# Side-chain changes in a minibinder against MSS4

The target was the guanine nucleotide exchange factor MSS4, from Protostomia.

Target sequence: MAECDTKNDPSEQNDFSEDGKNRTKIFCERCSSLVLLPKSAMYCKSEFFMPHMKKKKEGLDSNGEKLSDFWKVGDMFTFENVGFCNTVDNIKYLVCADCEVGPIGWHDISDKTAYYIALDRVVHKD

Starting minibinder: NKIPVPEGEEALYLKKDIAKKVFKRFRGQGPAIVMEENGYYKLIFDEKIAKEVYELAKELINQ

This is the structural model for those sequences.
């Protein structure tokens, strides 16, 4: 099982982490639906190309950006409000289940212990 | 390329509007939703809440 780098450099920790886990609730930036409860995901630094966000029914954008900061979740049932859609090769992209805008994250179906939410595509709020 | 249904879980395919209503009702109790391209969404949920899930789904289908 491959894991994201869990060795934390205190000088590189983000303000939303505590003991490597999300300190805050995590919400959809579009519709404010709750995505993750506090302490439900591990911070993970891993580079991944993420298509730009669109409504699911419009398909994946061929343009995007490489993101490197993710909340790693070990169980698909931990999410409060995530839908799994659009497979490209072995990748399922994650969207907000309410507004169906994404990708906000990704999952490699060959690794059933790892689900990723991009820090830059969600809102962190207490 | 399908997300497998884990042991102790059940799955139910519903038209997407019904699936989302059921998903929202049980949010916080662990359901997952897979958004298939065929107009149906797949709910995956703990067998312990299955009776309540099926009852709500049946009620909504009959509206």
């Amino acid at each position: 099982m491959a894991e994201c780098d869990t060795k934390n450099d205190p000088s590189e920790q983000n303000d939303f982490s505590e003991d490597g886990k999300n300190r805050t609730k995590i919400f959809c930036e579009r519709c404010s639906s709750l995505v993750l409860l506090p302490k439900s995901a591990m911070y993970c630094k891993s580079e991944f190309f993420m298509p730009h966000m669109k409504k699911k029914k419009e398909g994946l954008d061929s343009n995007g950006e490489k993101l490197s900061d993710f909340w790693k979740v070990g169980d698909m049932f931990t999410f409060e409000n995530v839908g799994f859609c659009n497979t490209v090769d072995n990748i399922k992209y994650l969207v907000c289940a309410d507004c169906e805008v994404g990708p906000i994250g990704w999952h490699d179906i060959s690794d059933k212990t790892a689900y990723y939410i991009a820090l830059d595509r969600v809102v962190h709020k207490d | 390329n399908k997300i497998p249904v884990p042991e102790g879980e059940e799955a139910l395919y519903l038209k997407k509007d019904i699936a989302k209503k059921v998903f929202k009702r049980f949010r916080g109790q662990g359901p997952a939703i897979v958004m298939e391209e065929n107009g149906y969404y797949k709910l995956i949920f703990d067998e312990k809440i299955a009776k309540e899930v099926y009852e709500l789904a049946k009620e909504l289908i009959n509206q």

All structures and binding effects below are model predictions, and experiments might show otherwise.

## 1. P31I

P31I, in the binder's second strand, was computed to be strongly favorable, and this mutant became the baseline. Proline and isoleucine both only grazed target F77, and binder P6 lost contact with target M76, so the contacts do not explain the gain. Isoleucine may simply suit a strand better than proline, which restricts the backbone and lacks an amide hydrogen.

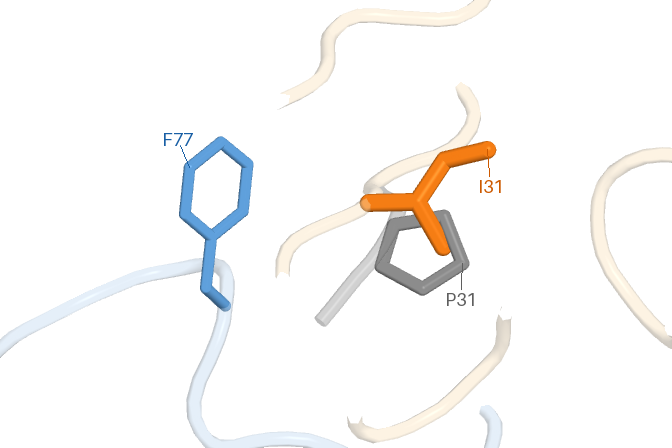
P31I beside target F77, with the old side chain in gray, the new one in orange and the target in blue. These views use one predicted model apiece and draw its polar contacts as dashes; a bond that most other predictions lack is treated as absent in the text.

## 2. G30Q

The loop mutation G30Q was computed to be neutral and was not kept. Glutamine rested against target F77, which glycine had only brushed, and binder R27 gained a hydrogen bond to target N81, without a net predicted benefit.

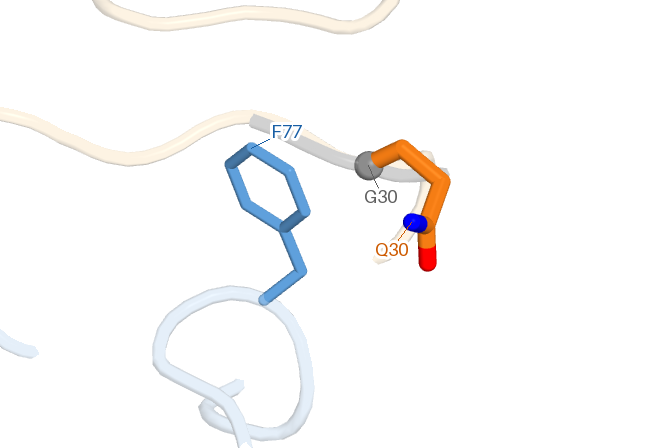
G30Q next to target F77.

## 3. F23Q

F23Q, in the first helix, left predicted binding essentially unchanged, and the baseline stayed. Phenylalanine had lain against target N81 and A97, whereas glutamine hydrogen-bonded to the backbone of target E80. Binder R27 also gained bonds to target E80 and N81, so polar contacts may have offset the lost packing.

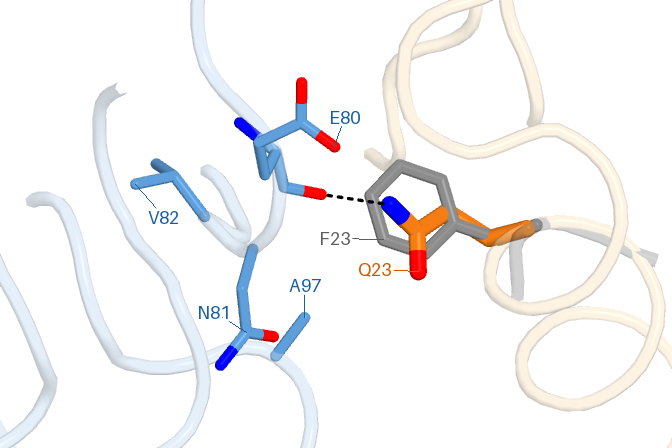
F23Q with target E80, N81, V82 and A97.

## 4. I3L, K24H and I33W

Together, I3L, K24H and I33W were computed to be neutral, and none was retained. L3 added target M76, while H24 lost lysine's faint contact with target D98. In the second strand, W33 spread over target G83, V95, A97 and E100, but binder M35 lost G83 and V95. Tryptophan seemed to take over surface that was already covered.

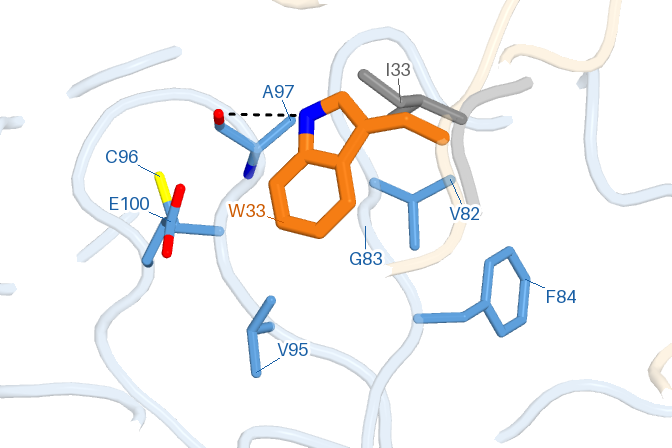
I33W among target G83, F84, V95, A97 and E100.

## 5. N1Q, R27N and I31T

The mutant carrying N1Q, R27N and I31T was computed to be unfavorable. Q1 reached target I109, and loop position 27 traded a salt bridge with target D98 for hydrogen bonds to target N81 and the E80 backbone. T31 only skimmed target M76 and F77. Losing the salt bridge or the isoleucine could have been responsible.

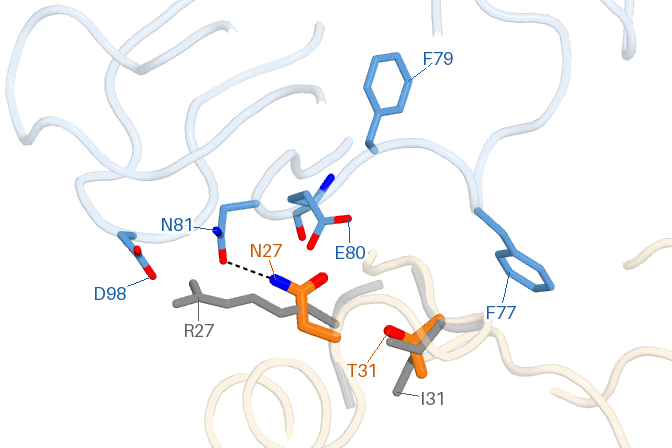
R27N and I31T near target F77, E80, N81 and D98.

## 6. N1Q, F23Y and G30Y

Combining N1Q, F23Y and G30Y made no appreciable computed difference, so the baseline held. Y23 preserved phenylalanine's contacts and added a hydrogen bond to the backbone of target V82, while Q1 remained peripheral. Y30 leaned on target F77, as glutamine had, again without evident reward.

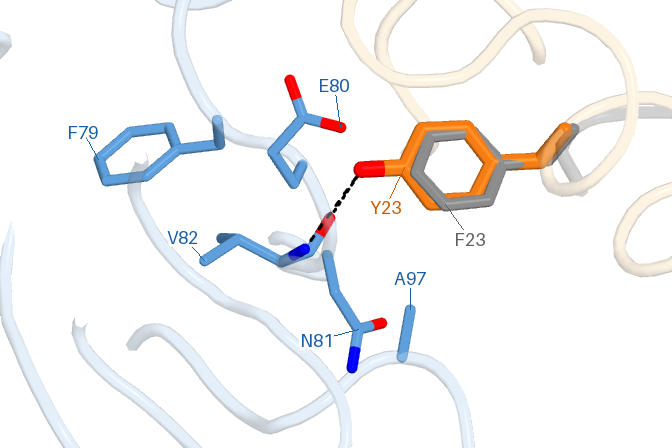
F23Y with target E80, N81, V82 and A97.

## 7. K16Y, I33M and Y41W

K16Y, I33M and Y41W were jointly computed to be unfavorable. Helix residue K16 had formed a salt bridge with target E100, and Y41, in the third strand, had hydrogen-bonded to it. Neither replacement kept its bond, although M33 added contact with target A97. Depriving the carboxylate of polar partners was a plausible cost.

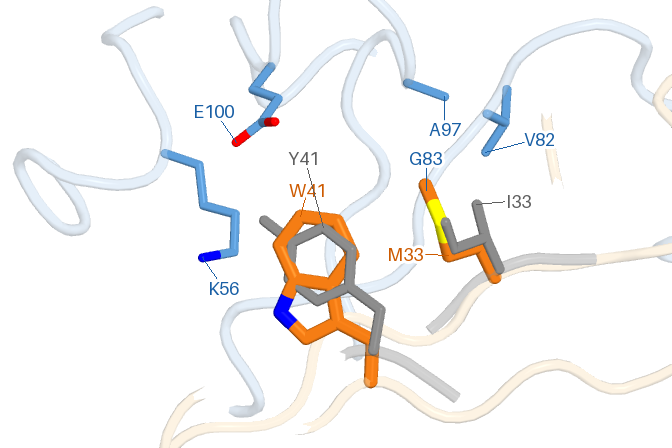
I33M and Y41W with target K56, G83, A97 and E100.

## 8. I3L, E9Y and E37D

The set I3L, E9Y and E37D was computed to be favorable and entered the baseline. L3 still met target F84 and K92, and Y9, in the first strand, still met target F77. The clearest change was in a loop, where E37 had grazed target N86 and the shorter D37 formed a salt bridge with target K56. That pairing may have helped, though no mutation was tested alone.

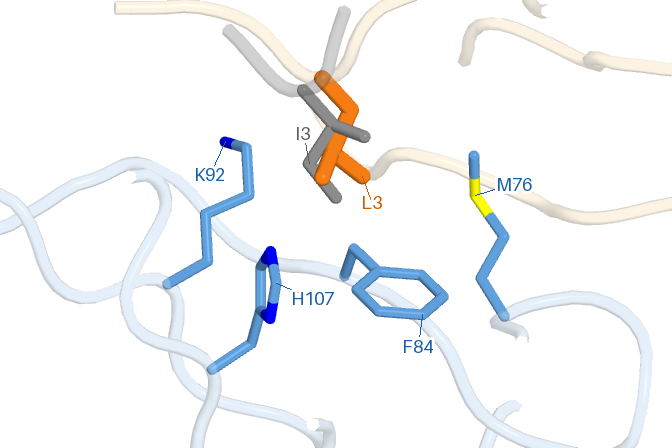
I3L beside target M76, F84, K92 and H107.

## 9. M35W

M35W, in the second strand, was computed to be strongly unfavorable. Methionine had nestled among target K56, G83, V95, A97 and E100. Tryptophan kept these and added C85, but binder D37 lost its salt bridge to target K56, and binder L3 and K20 each lost some packing. The bulky ring probably disturbed the surrounding interface.

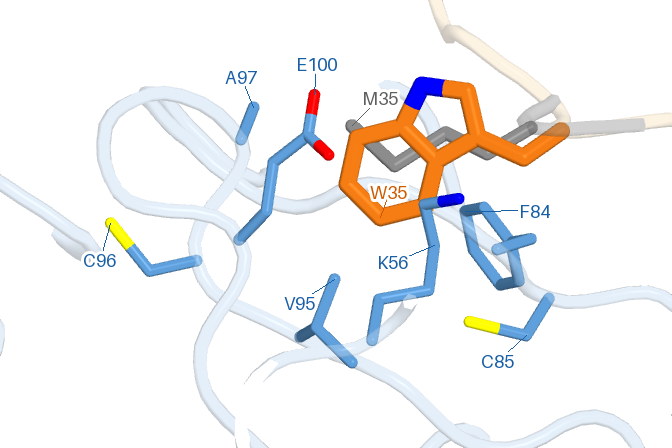
M35W among target K56, C85, V95, A97 and E100.

## 10. V34L

The computed effect of V34L was negligible, and valine stayed. At this second-strand position, valine had only light contact with target F84 and K92. Leucine sat more firmly against F84, but the extra hydrophobic contact apparently counted for little.

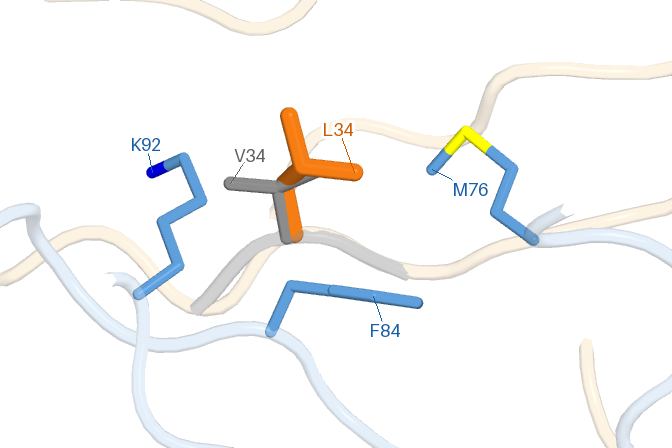
V34L with target M76, F84 and K92.

## 11. V34W

At the same position, V34W was computed to be unfavorable. Tryptophan covered target M76, F84 and K92, while binder L3 lost its hold on F84 and K92. This suggested that the large ring competed with leucine for the same patch.

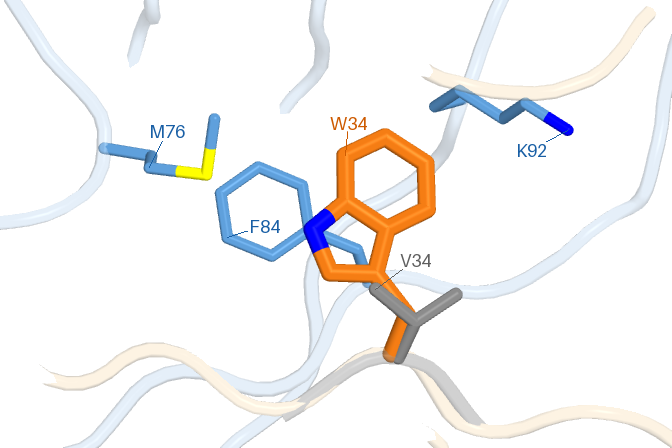
V34W with target M76, F84 and K92.

## 12. K2D, R27S and V34E

K2D, R27S and V34E were computed to be favorable as a group and were carried forward. All three positions had been only loosely engaged in the baseline. Now D2 hydrogen-bonded to target T87 and lay against I109, S27 bonded to target N81 and the E80 backbone, and E34 formed a salt bridge with target K92. Pairing with that lysine may have been more useful than hydrophobic bulk, but the credit could not be divided.

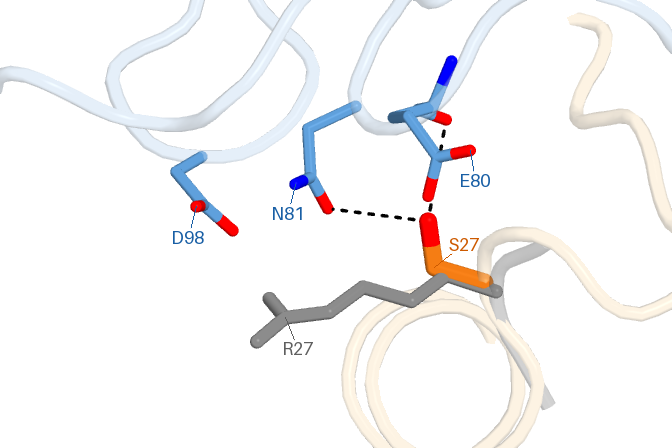
R27S near target E80, N81 and D98.

## 13. L3M, K20W and M35F

The combination of L3M, K20W and M35F was computed to be highly unfavorable. M3 extended to target H107 and Y115, but in the helix W20 gave up lysine's salt bridge with target E100. F35 gained target C85 while losing A97 and E100, and binder D37 lost its bonds to target K56 and N86. These losses likely outweighed the added packing.

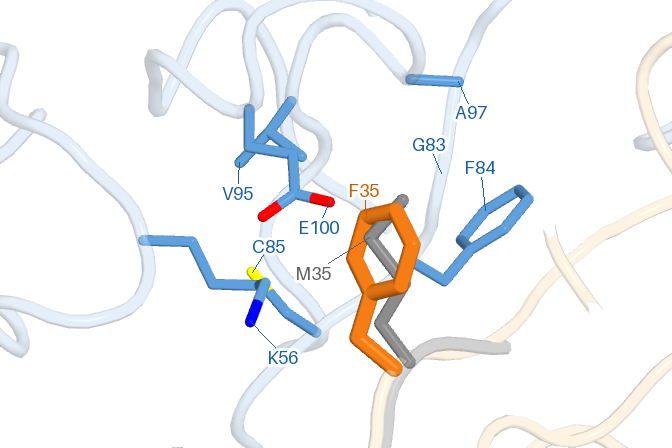
M35F among target K56, C85, V95, A97 and E100.

## 14. M35I

On its own, M35I was computed to be unfavorable. Isoleucine kept the backbone hydrogen bond with target F84 and gained C85, but no longer reached G83, V95 or A97. A shorter, branched side chain seemed unable to follow this surface as flexible methionine did.

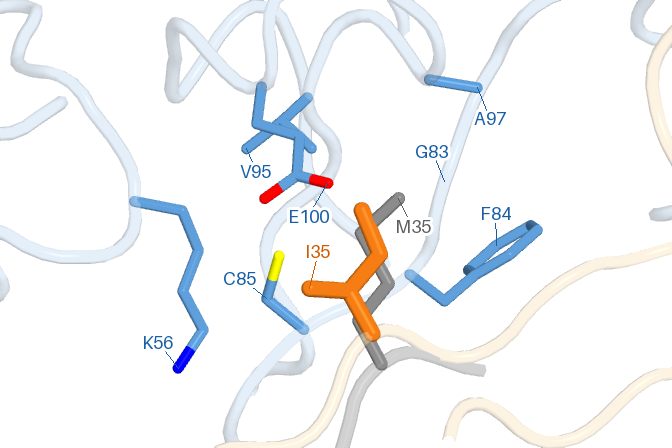
M35I with target G83, F84, C85, V95 and A97.

## 15. I44L

I44L, in the third strand, came out neutral in the predictions and was not adopted. Both isomers rested against target F77, which appeared to accept either shape.

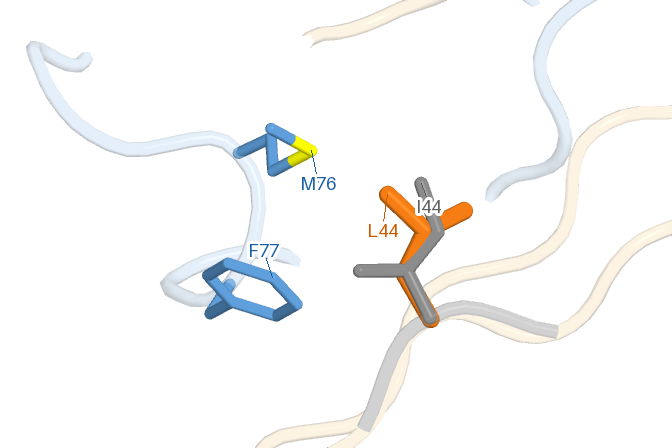
I44L beside target M76 and F77.

## 16. L3I, I33L and D37K

Introducing L3I, I33L and D37K was computed to be unfavorable. Positions 3 and 33 kept their contacts, whereas K37 lost aspartate's salt bridge to target K56 and hydrogen bond to target N86. Placing a positive charge near the target lysine was the likeliest cause, though it was not isolated.

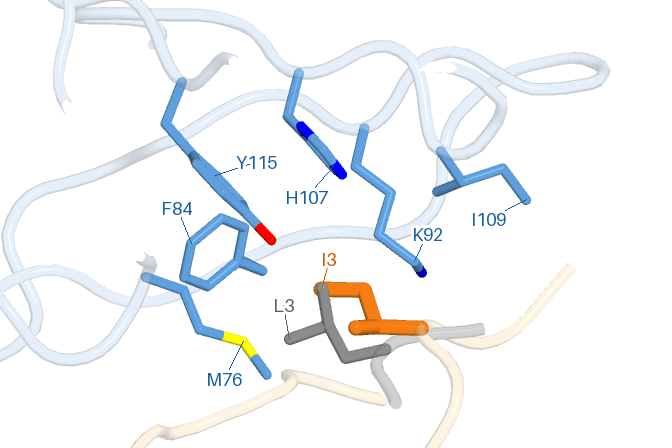
L3I with target M76, F84, K92 and their neighbors.

## 17. K20L, E34D and M35E

The mutant with K20L, E34D and M35E was computed to be strongly unfavorable. L20 could not make lysine's bonds to target D98 and E100, while D34 retained the salt bridge with target K92. E35 paired with target K56 in place of binder D37 and withdrew from target G83, V95, A97 and E100. A carboxylate was probably a poor substitute for methionine's nonpolar packing.

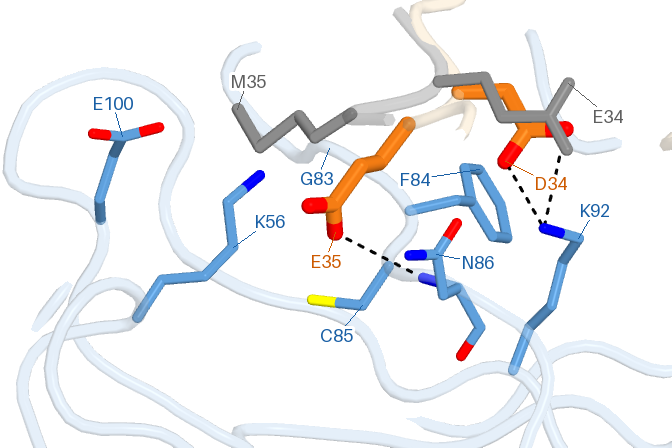
M35E and E34D with target K56, F84, N86 and K92.

## 18. S27T, G30F and I33W

Taken together, S27T, G30F and I33W were computed to be very unfavorable. T27 lost serine's hydrogen bonds to target E80 and N81, and F30 scarcely met target F77. W33 again overlapped the territory of binder M35, which lost target K56 and G83. Since I33W had also appeared in a neutral mutant, it could not be blamed alone.

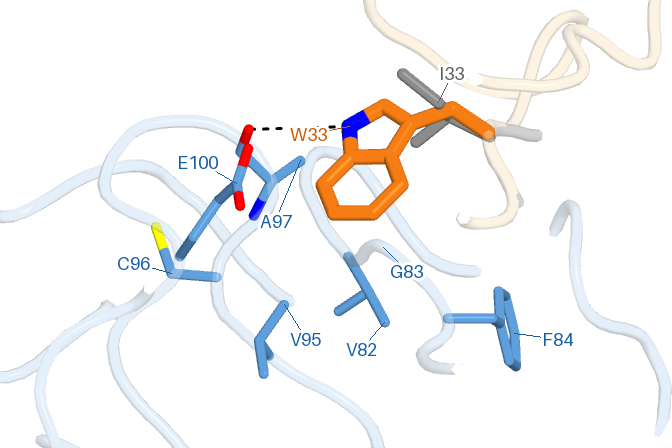
I33W beside target G83, F84, V95, A97 and E100.

## The best design

Mutant 12 ranked highest, with predicted binding far more favorable than that of the starting design. It carried K2D, I3L, E9Y, R27S, P31I, V34E and E37D.

Final sequence: NDLPVPEGYEALYLKKDIAKKVFKRFSGQGIAIEMEDNGYYKLIFDEKIAKEVYELAKELINQ

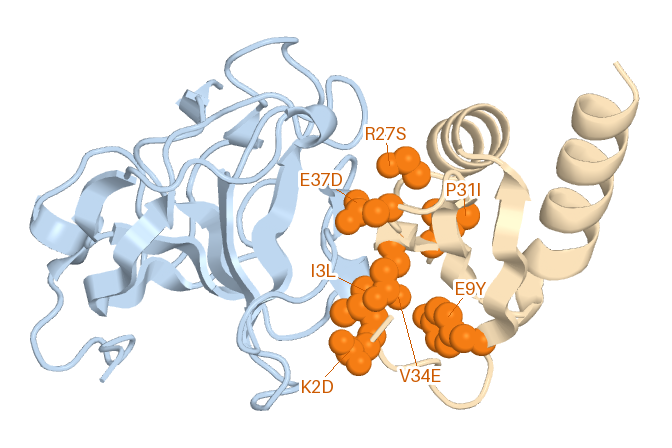
The final complex, with the target in pale blue, the binder in pale orange and the side chains that differ from the start as orange spheres.

## What MSS4 wants from a binder

The predictions favored an interface built on the binder's second strand, with I33 and M35 making backbone hydrogen bonds to target F84. Slender, flexible methionine at 35, reaching target G83, V95 and A97, outperformed both tryptophan and isoleucine. Isoleucine was much preferred to proline at 31, perhaps for the strand's own sake.

Around this core, the favored designs matched the target's charges: binder K20 and K24 faced target E100 and D98, while binder E34 and D37 faced target K92 and K56. Binder D2, S27 and Y41 supplied hydrogen bonds. Support for these polar choices came from combined mutations, so their individual value remained uncertain. Hydrophobic contacts completed the interface, with binder L3 on target M76 and F84, and binder P6, Y9, A32 and I44 around target F77.

The predictions argued against tryptophan at 34 or 35 and, less directly, against a positive charge at 37 or removing the polar partners of target E100. Extra contact alone was often unrewarded, especially when a larger side chain gained it at a neighbor's expense.